# Editing a nanobody against a FeoA-like domain protein

The starting design was a 125-residue nanobody modelled against a ferrous iron transporter FeoA-like domain-containing protein. All structures here were computed, and every effect on binding was predicted from those models rather than measured.

Target sequence: MTLANASANSTYIISSVQPTEAGMKDFLFTLGCYPGEKVTVISRLSGNHIINVKNARYSLDDRLAAAIHITSESAKSALDSALKVG

Starting nanobody, numbered sequentially along the chain: QVQLQESGGGLVQPGGSLRLSCAASGFTSDNYTLSWVRQAPGEGREWVSYIVVKSGFKYYADSVKGRFTIARDNVKNTLYLLMDSLKSDDTAVYYCARSYEYRGALALEGDPDVWGQGTQVTVSS

Predicted starting complex, target first:
């Protein structure tokens, strides 16, 4: 699952960055897009992905968004809560 | 040449309203953000509101949400900030700014490549 497929108004954890071009990974790291970082998808409009990462907001095109692999924070949090209870 | 020029600032009482305008010239594409950024004396810059031109996405800082409205007129190449219910904390120099896309990413709250000269807004009783 990547940011290109992510739902708006949701927070995820970046699991990995899989670049398609030389230098793309380093560029995404300059934006704060590291494995383990939270990323919130604010909006998805016309092939643009409005995100918040490390207290900065960006509009990413589809190519950059597809390079950022994510896991659901809410699914992880729900599982952790269920394990605690039971 | 890309240029931004603000107008519409002034002195207003608390609870009052102002409309800021930003005249834009020399723009040749739609891969940018237009922003209102304010700075009070001795404080850092605050991105008050912005619009991502290509997508139409609009942002408002929590401090102004529900009171300020950003609008853009493509025909006149003009960005507006309609400010209602003004408070003393809104006193600042308000700048119009542009941030351009770099390598497929557009920083919405940083690295403007064009700034206007600023217009003073003073909210005082």
């Amino acid at each position: 699952m990547t940011l290109a497929n992510a739902s708006a108004n949701s927070t995820y954890i970046i699991s990995s960055v899989q670049p398609t071009e030389a230098g793309m990974k380093d560029f995404l790291f300059t934006l704060g897009c590291y494995p383990g970082e939270k990323v919130t998808v604010i909006s998805r409009l016309s092939g643009n992905h409005i995100i918040n990462v490390k207290n900065a907001r960006y509009s990413l095109d589809d190519r950059l968004a597809a390079a950022i692999h994510i896991t659901s924070e809410s699914a992880k949090s729900a599982l952790d809560s269920a394990l605690k209870v039971g | 040449q890309v240029q931004l020029q603000e107008s519409g600032g002034g002195l207003v009482q608390p609870g009052g309203s102002l409309r800021l305008s930003c005249a834009a010239s020399g723009f040749t594409s739609d891969n940018y953000t237009l922003s209102w950024v304010r700075q009070a004396p001795g404080e850092g810059r605050e991105w008050v509101s912005y619009i991502v031109v290509k997508s139409g996405f609009k942002y408002y800082a929590d401090s102004v949400k529900g009171r300020f409205t950003i609008a853009r007129d493509n025909v006149k190449n003009t960005l507006y900030l309609l400010m209602d219910s003004l408070k003393s904390d809104d006193t600042a120099v308000y700048y119009c700014a542009r941030s351009y896309e770099y390598r497929g990413a557009l920083a919405l709250e940083g690295d403007p490549d064009v700034w206007g000269q600023g217009t003073q807004v003073t909210v005082s009783s």

The binder's CDR3 lay along a target strand, with G104, L106 and L108 making backbone hydrogen bonds to target D61, S59 and R57, respectively. Binder Y102, R103 and A105 gathered around F27 on a target helix. From CDR2, S55 and F57 covered a mostly hydrophobic patch of target I42, S43, L45 and I50, while binder Y59 and E109 met target R57.

Each trial edited the best design so far, called the parent.

## Trial 1: Y102R and R103F

Both original CDR3 residues rested on target F27, and R103 also hydrogen-bonded to the backbone of target G23. Predicted affinity fell sharply. The variant could not be placed reliably, so the cause was unclear, though reversing the aromatic and charged residues may have spoiled the fit.

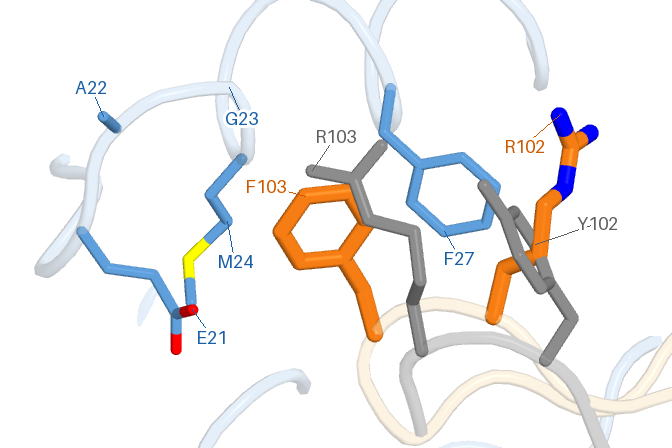
Y102R and R103F near target G23, M24 and F27, with old side chains gray, new ones orange and target residues blue. Only one of the repeated predictions is pictured each time, with dashes for its possible hydrogen bonds; only those that persist from model to model count as bonds in the text.

## Trial 2: Y50Q and A105L

Y50 in CDR2 grazed target R57, and A105 in CDR3 sat against target F27. The pair brought a large fall in predicted affinity, and no dependable binding mode emerged. Leucine may have been too bulky, but its effect could not be separated from Y50Q.

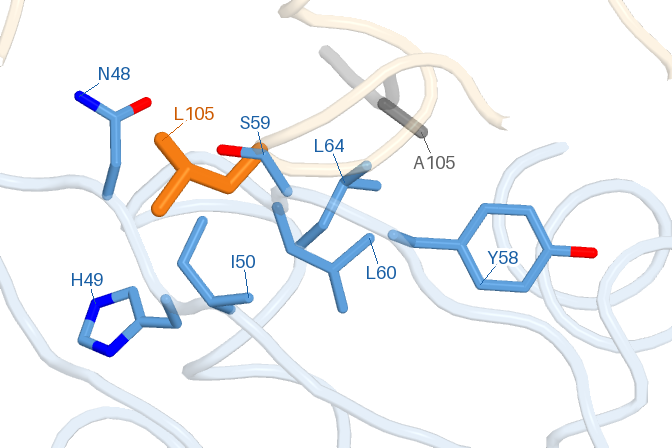
A105L, with the variant laid onto the parent's pose, near target I50, Y58, S59 and L60.

## Trial 3: L106H

Binder L106 both packed against target S59 and paired with its backbone. With histidine, predicted affinity was essentially unchanged, and the parent stayed. Both interactions survived alongside some contact shifts elsewhere, suggesting that this position could accept a polar ring.

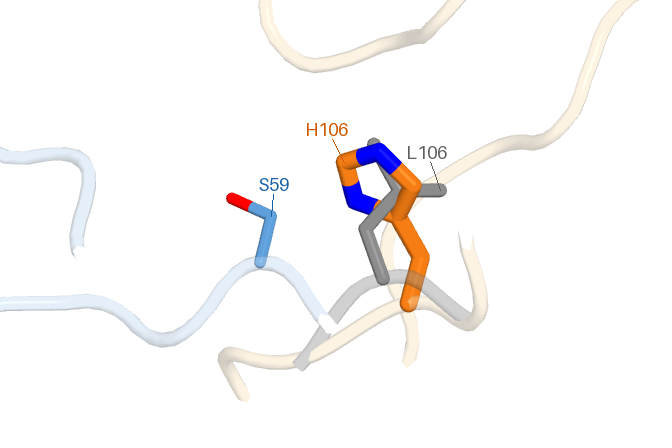
L106H beside target S59.

## Trial 4: L106I

The same leucine on target S59 became isoleucine. Predicted affinity rose, and the edit was carried forward. I106 kept the S59 contacts, while binder S55 reached target N48 and the backbone of binder R103 bonded to target R63. Isoleucine's preference for extended backbones may have helped. The R63 bond alone was an unlikely explanation, since it also appeared with histidine.

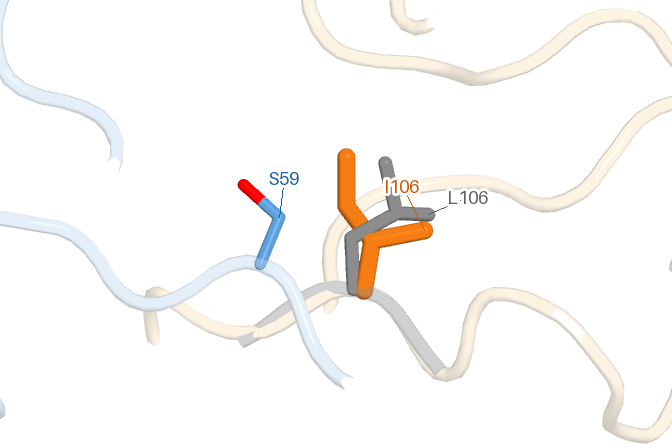
L106I beside target S59.

## Trial 5: V52L and L108W

V52 in CDR2 lightly brushed target I50 and S59. Binder L108 nestled against target I50, R57 and Y58 and paired with the R57 backbone. Predicted affinity fell steeply, leaving no trustworthy pose. Enlarging both side chains near target I50 could have crowded the strands apart.

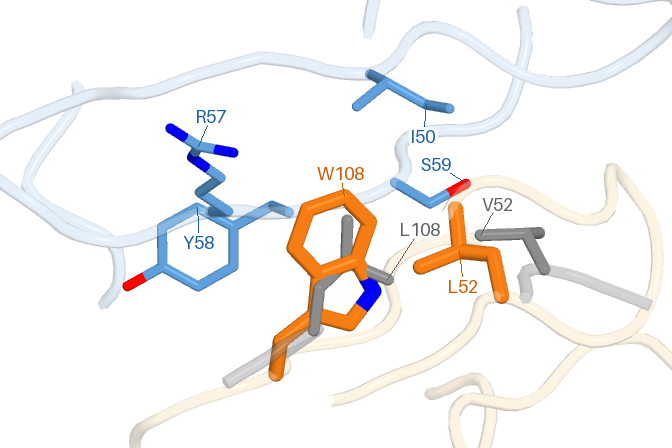
V52L and L108W around target I50, R57, Y58 and S59.

## Trial 6: K58I and S99N

Neither K58 in CDR2 nor S99 in CDR3 touched the target consistently. Together the edits raised predicted affinity, and both entered the parent. The new residues made no steady contact either, so the interface contacts did not explain the gain.

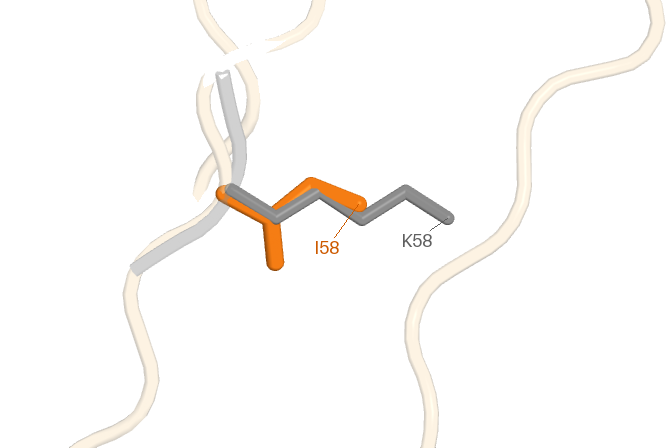
Binder K58I, with no target residue close enough to draw.

## Trial 7: T33A and A107E

T33 in CDR1 had no regular target partner, whereas A107 in CDR3 leaned on target Y58. Predicted affinity rose, making this variant the parent. E107 still packed against Y58, and A33 gained no lasting contact. Glutamate's longer chain might have suited the ring, but the contacts offered no clear reason, and neither edit was tested alone.

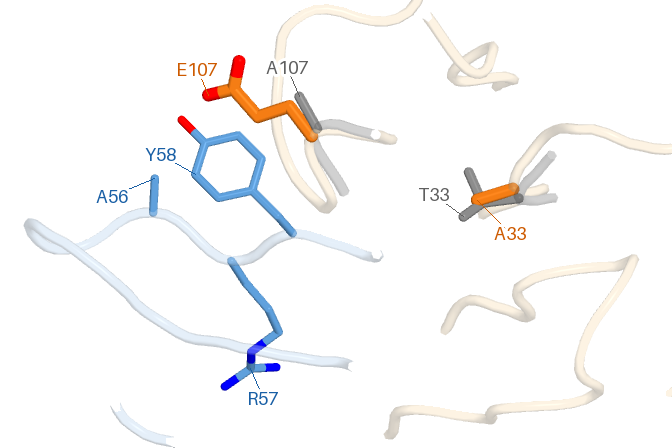
T33A and A107E, with target A56, R57 and Y58.

## Trial 8: A105F

Binder A105, a methyl side chain against target F27, became phenylalanine. This single edit caused a steep fall in predicted affinity. The ring reached target F27, L31, Y58 and L60, but hydrogen bonds from binder Y50 to target R57 and from binder R103 to target G23 disappeared. The bulk probably displaced the binder despite the added hydrophobic contact, consistent with the A105L variant.

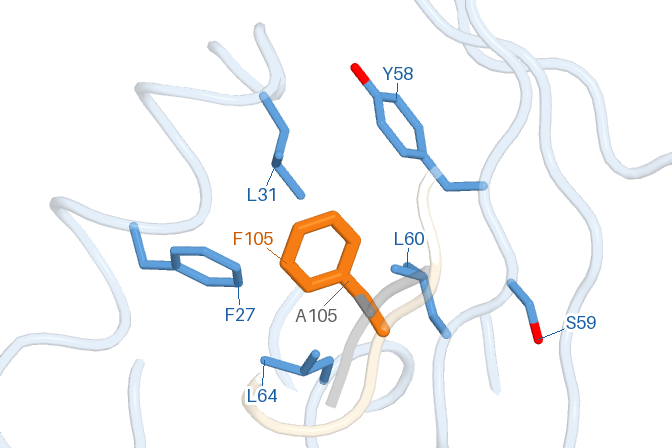
A105F among target F27, L31, Y58 and L60.

## Trial 9: R103Y and I106V

Binder R103 touched target G23, F27 and R63, while I106 lay on target S59. Predicted affinity fell. Y103 exchanged the G23 hydrogen bond for one to target E21 and packed against target E21, M24, F27 and L64. V106 kept its backbone bond but lost the S59 packing, perhaps because valine is a carbon shorter.

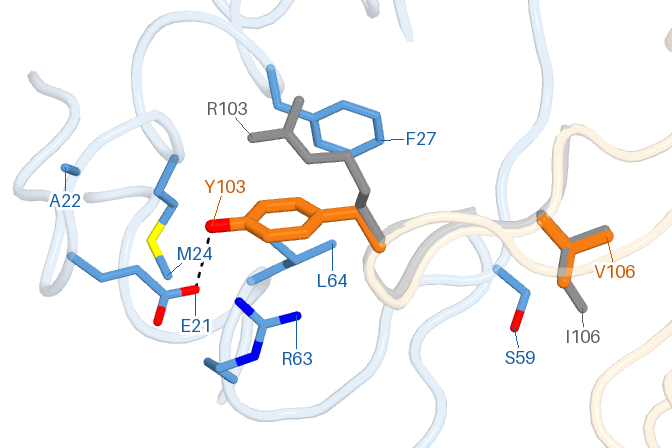
R103Y and I106V near target E21, M24, F27, S59 and L64.

## Trial 10: V52H and G104Y

Binder V52 only skimmed target I50 and S59, and G104 paired with the backbone of target D61. The fall in predicted affinity was large. H52 met target N48 and bonded to S59, and Y104 reached target E21, M24, F27 and L64, but the D61 backbone bond was gone. Making room for tyrosine may have undone that end of the strand pairing, although V52H could have contributed.

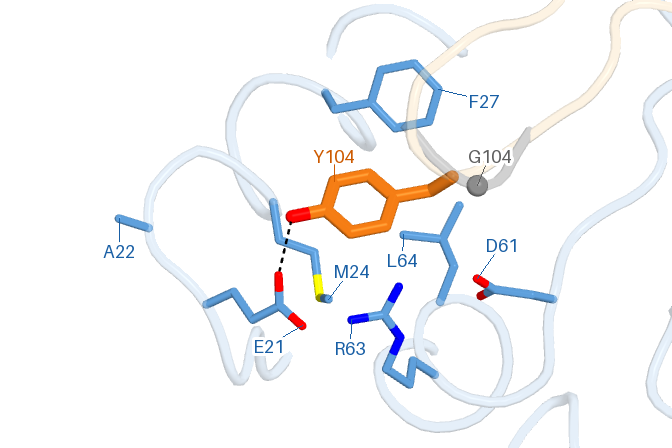
G104Y near target E21, M24, F27, D61 and L64.

## Trial 11: Y59V and G104D

In the parent, Y59 of CDR2 lay against target R57, and G104 bonded to the target D61 backbone. Predicted affinity dropped sharply, and the modelled placement became uncertain. Aspartate near D61 could have added charge repulsion to crowding, while valine offered R57 less surface.

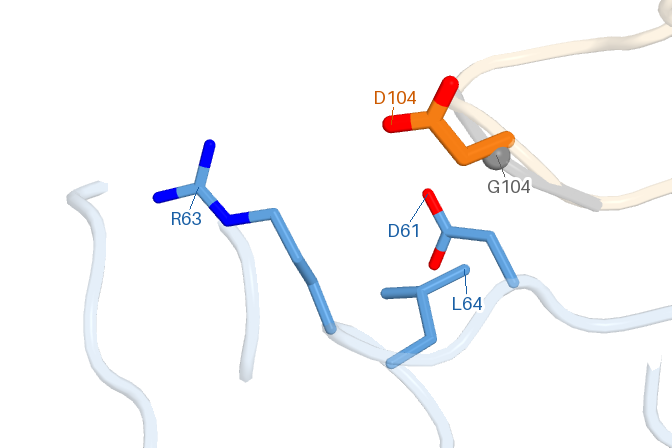
G104D near target D61, R63 and L64.

## Trial 12: R103N and L108Q

These edits involved both ends of the CDR3 contact stretch: R103 by target G23, F27 and R63, and L108 by target I50, R57 and Y58. Predicted affinity fell far below the parent's, with no reliable complex to inspect. The amides plausibly replaced the packing of arginine's long chain and leucine poorly.

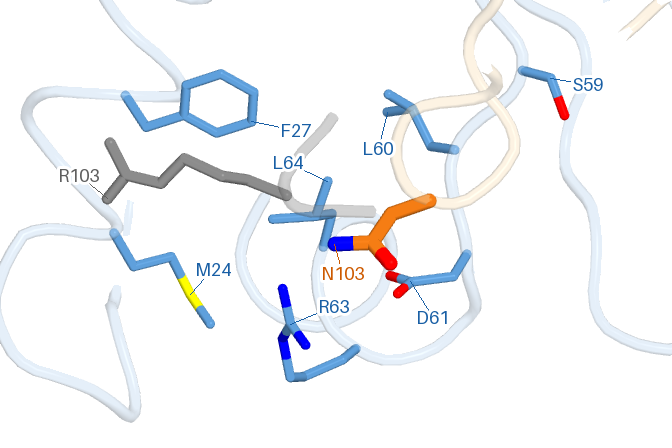
R103N, with the variant laid onto the parent's pose, near target M24, F27, D61 and R63.

## Trial 13: R103Y

Binder R103, contacting target G23, F27 and R63, was now changed alone. Predicted affinity held about level, and arginine was retained. Tyrosine bonded to target E21, packed against M24, F27 and L64, and preserved the backbone bond to R63, apparently an even trade. That pointed to I106V as the liability in trial 9.

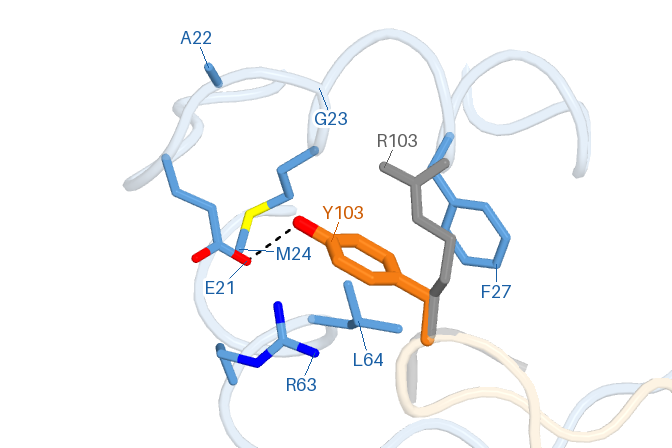
R103Y near target E21, G23, M24, F27, R63 and L64.

## Trial 14: Y59G and G104E

One edit removed the binder ring resting on target R57, and the other replaced the glycine paired with target D61. Predicted affinity fell heavily, and no convincing pose remained. Every variant replacing G104 had now fared much worse, suggesting a need for glycine's size or flexibility, though each also carried another edit.

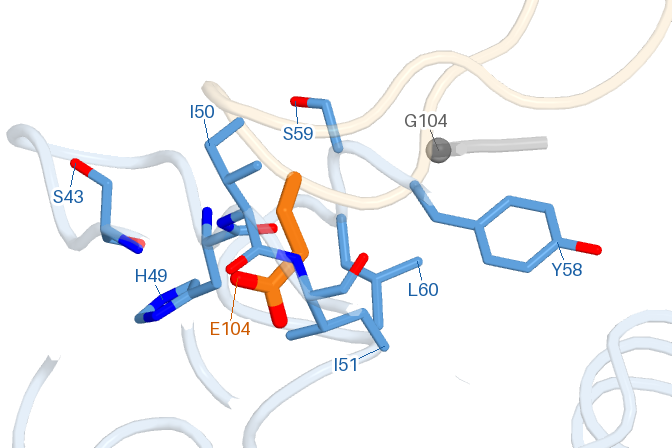
G104E, with the variant laid onto the parent's pose, near target I50, Y58, S59 and L60.

## Trial 15: Y50Q and Y59A

Both CDR2 tyrosines engaged target R57 in the parent, Y50 through a hydrogen bond and Y59 through packing. Replacing them lowered predicted affinity. Q50 and A59 scarcely reached the arginine, and added packing from binder E109 apparently could not compensate. This milder fall also suggested that Y50Q alone had not accounted for trial 2.

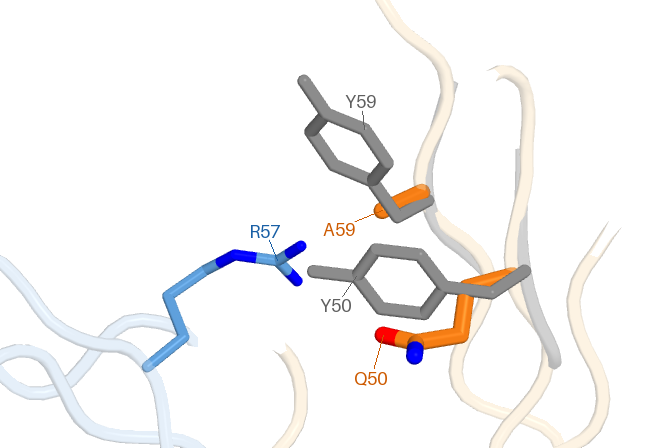
Y50Q and Y59A around target R57.

## Trial 16: S55P

S55 in CDR2 touched target L45 and N48. Predicted affinity fell with proline, which kept only the L45 contact. The backbone of binder K54 gained a bond to N48, but binder Y59 lost its packing on target R57, and R103 its bond to target G23. Proline's rigidity may have reshaped the loop and shifted the binder.

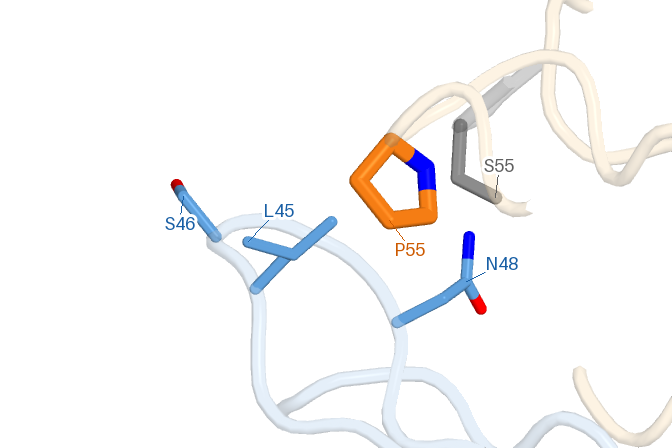
S55P beside target L45, S46 and N48.

## Trial 17: G110A

G110 in CDR3 had no persistent target contact. Predicted affinity barely moved, and the edit was not kept. Alanine likewise found no partner, though binder Y59 lost its packing on target R57. There seemed to be room for a methyl group here, but no benefit.

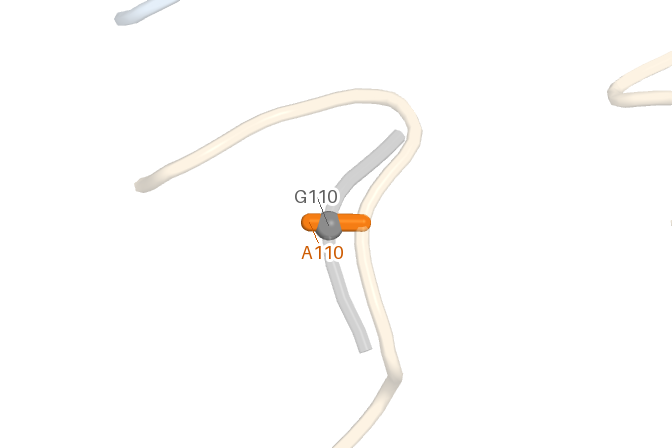
Binder G110A, with no target residue close enough to draw.

## Trial 18: F57I and R103H

Binder F57 covered target I42, S43, L45 and I50, and R103 contacted target G23, F27 and R63. The result was a fall in predicted affinity. I57 shifted to target R44, L45, N48 and I50, while H103 kept F27 and R63 but lost G23. Either losing the broad ring over I42 or shortening the arginine could have been responsible.

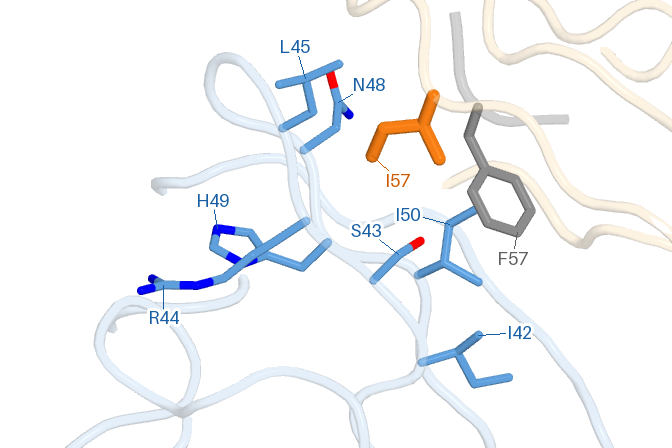
F57I over target I42, S43, R44, L45, N48 and I50.

## Trial 19: Y102V and E107L

In CDR3, Y102 rested on target F27 and E107 on target Y58. Predicted affinity stayed about the same, so the parent remained. Valine and leucine kept the respective contacts, suggesting that neither the ring nor the charge was essential, although opposing effects could have cancelled.

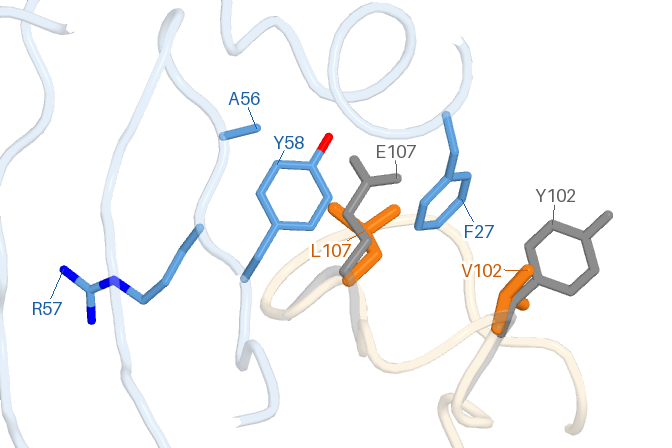
Y102V and E107L, with target F27, A56, R57 and Y58.

## The final design

The best design came from trial 7 and carried T33A, K58I, S99N, L106I and A107E. Its predicted affinity was far above the start's, and its interface was modelled with confidence.

Final sequence: QVQLQESGGGLVQPGGSLRLSCAASGFTSDNYALSWVRQAPGEGREWVSYIVVKSGFIYYADSVKGRFTIARDNVKNTLYLLMDSLKSDDTAVYYCARNYEYRGAIELEGDPDVWGQGTQVTVSS

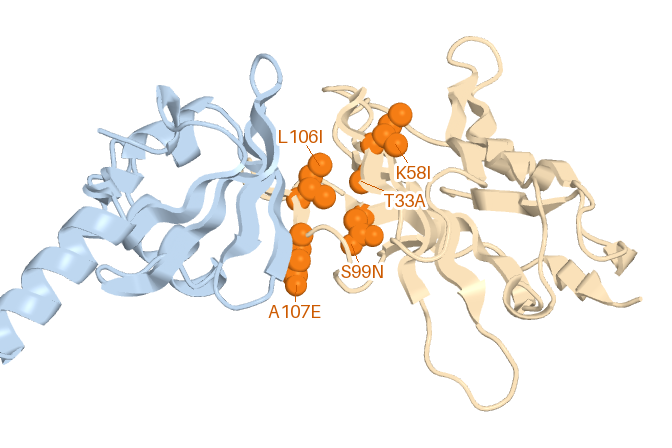
The final complex, with the target pale blue, the binder pale orange and side chains that differ from the start as orange spheres.

## What this target wants from a binder

The predictions favored a CDR3 whose backbone pairs with target R57, S59 and D61. The preferred binder residues were glycine at 104, a small alanine at 105, isoleucine at 106 and leucine at 108, although the evidence at 104 and 108 came only from paired edits. Binder position 103 accepted arginine or tyrosine, both able to pack against target F27 while reaching a hydrogen-bond partner. Positions 102 and 107 appeared more permissive.

In CDR2, the predictions favored phenylalanine at 57 over the hydrophobic patch, serine over proline at 55, and tyrosines at 50 and 59 around target R57, which also formed a salt bridge with binder E109.

They argued against bulk at binder 105 and, less directly, against any side chain at 104, larger residues at 52, valine at 106, and tryptophan or glutamine at 108. Extra hydrophobic contact did not by itself raise predicted affinity, so keeping the existing fit and backbone pairing looked like the first priority.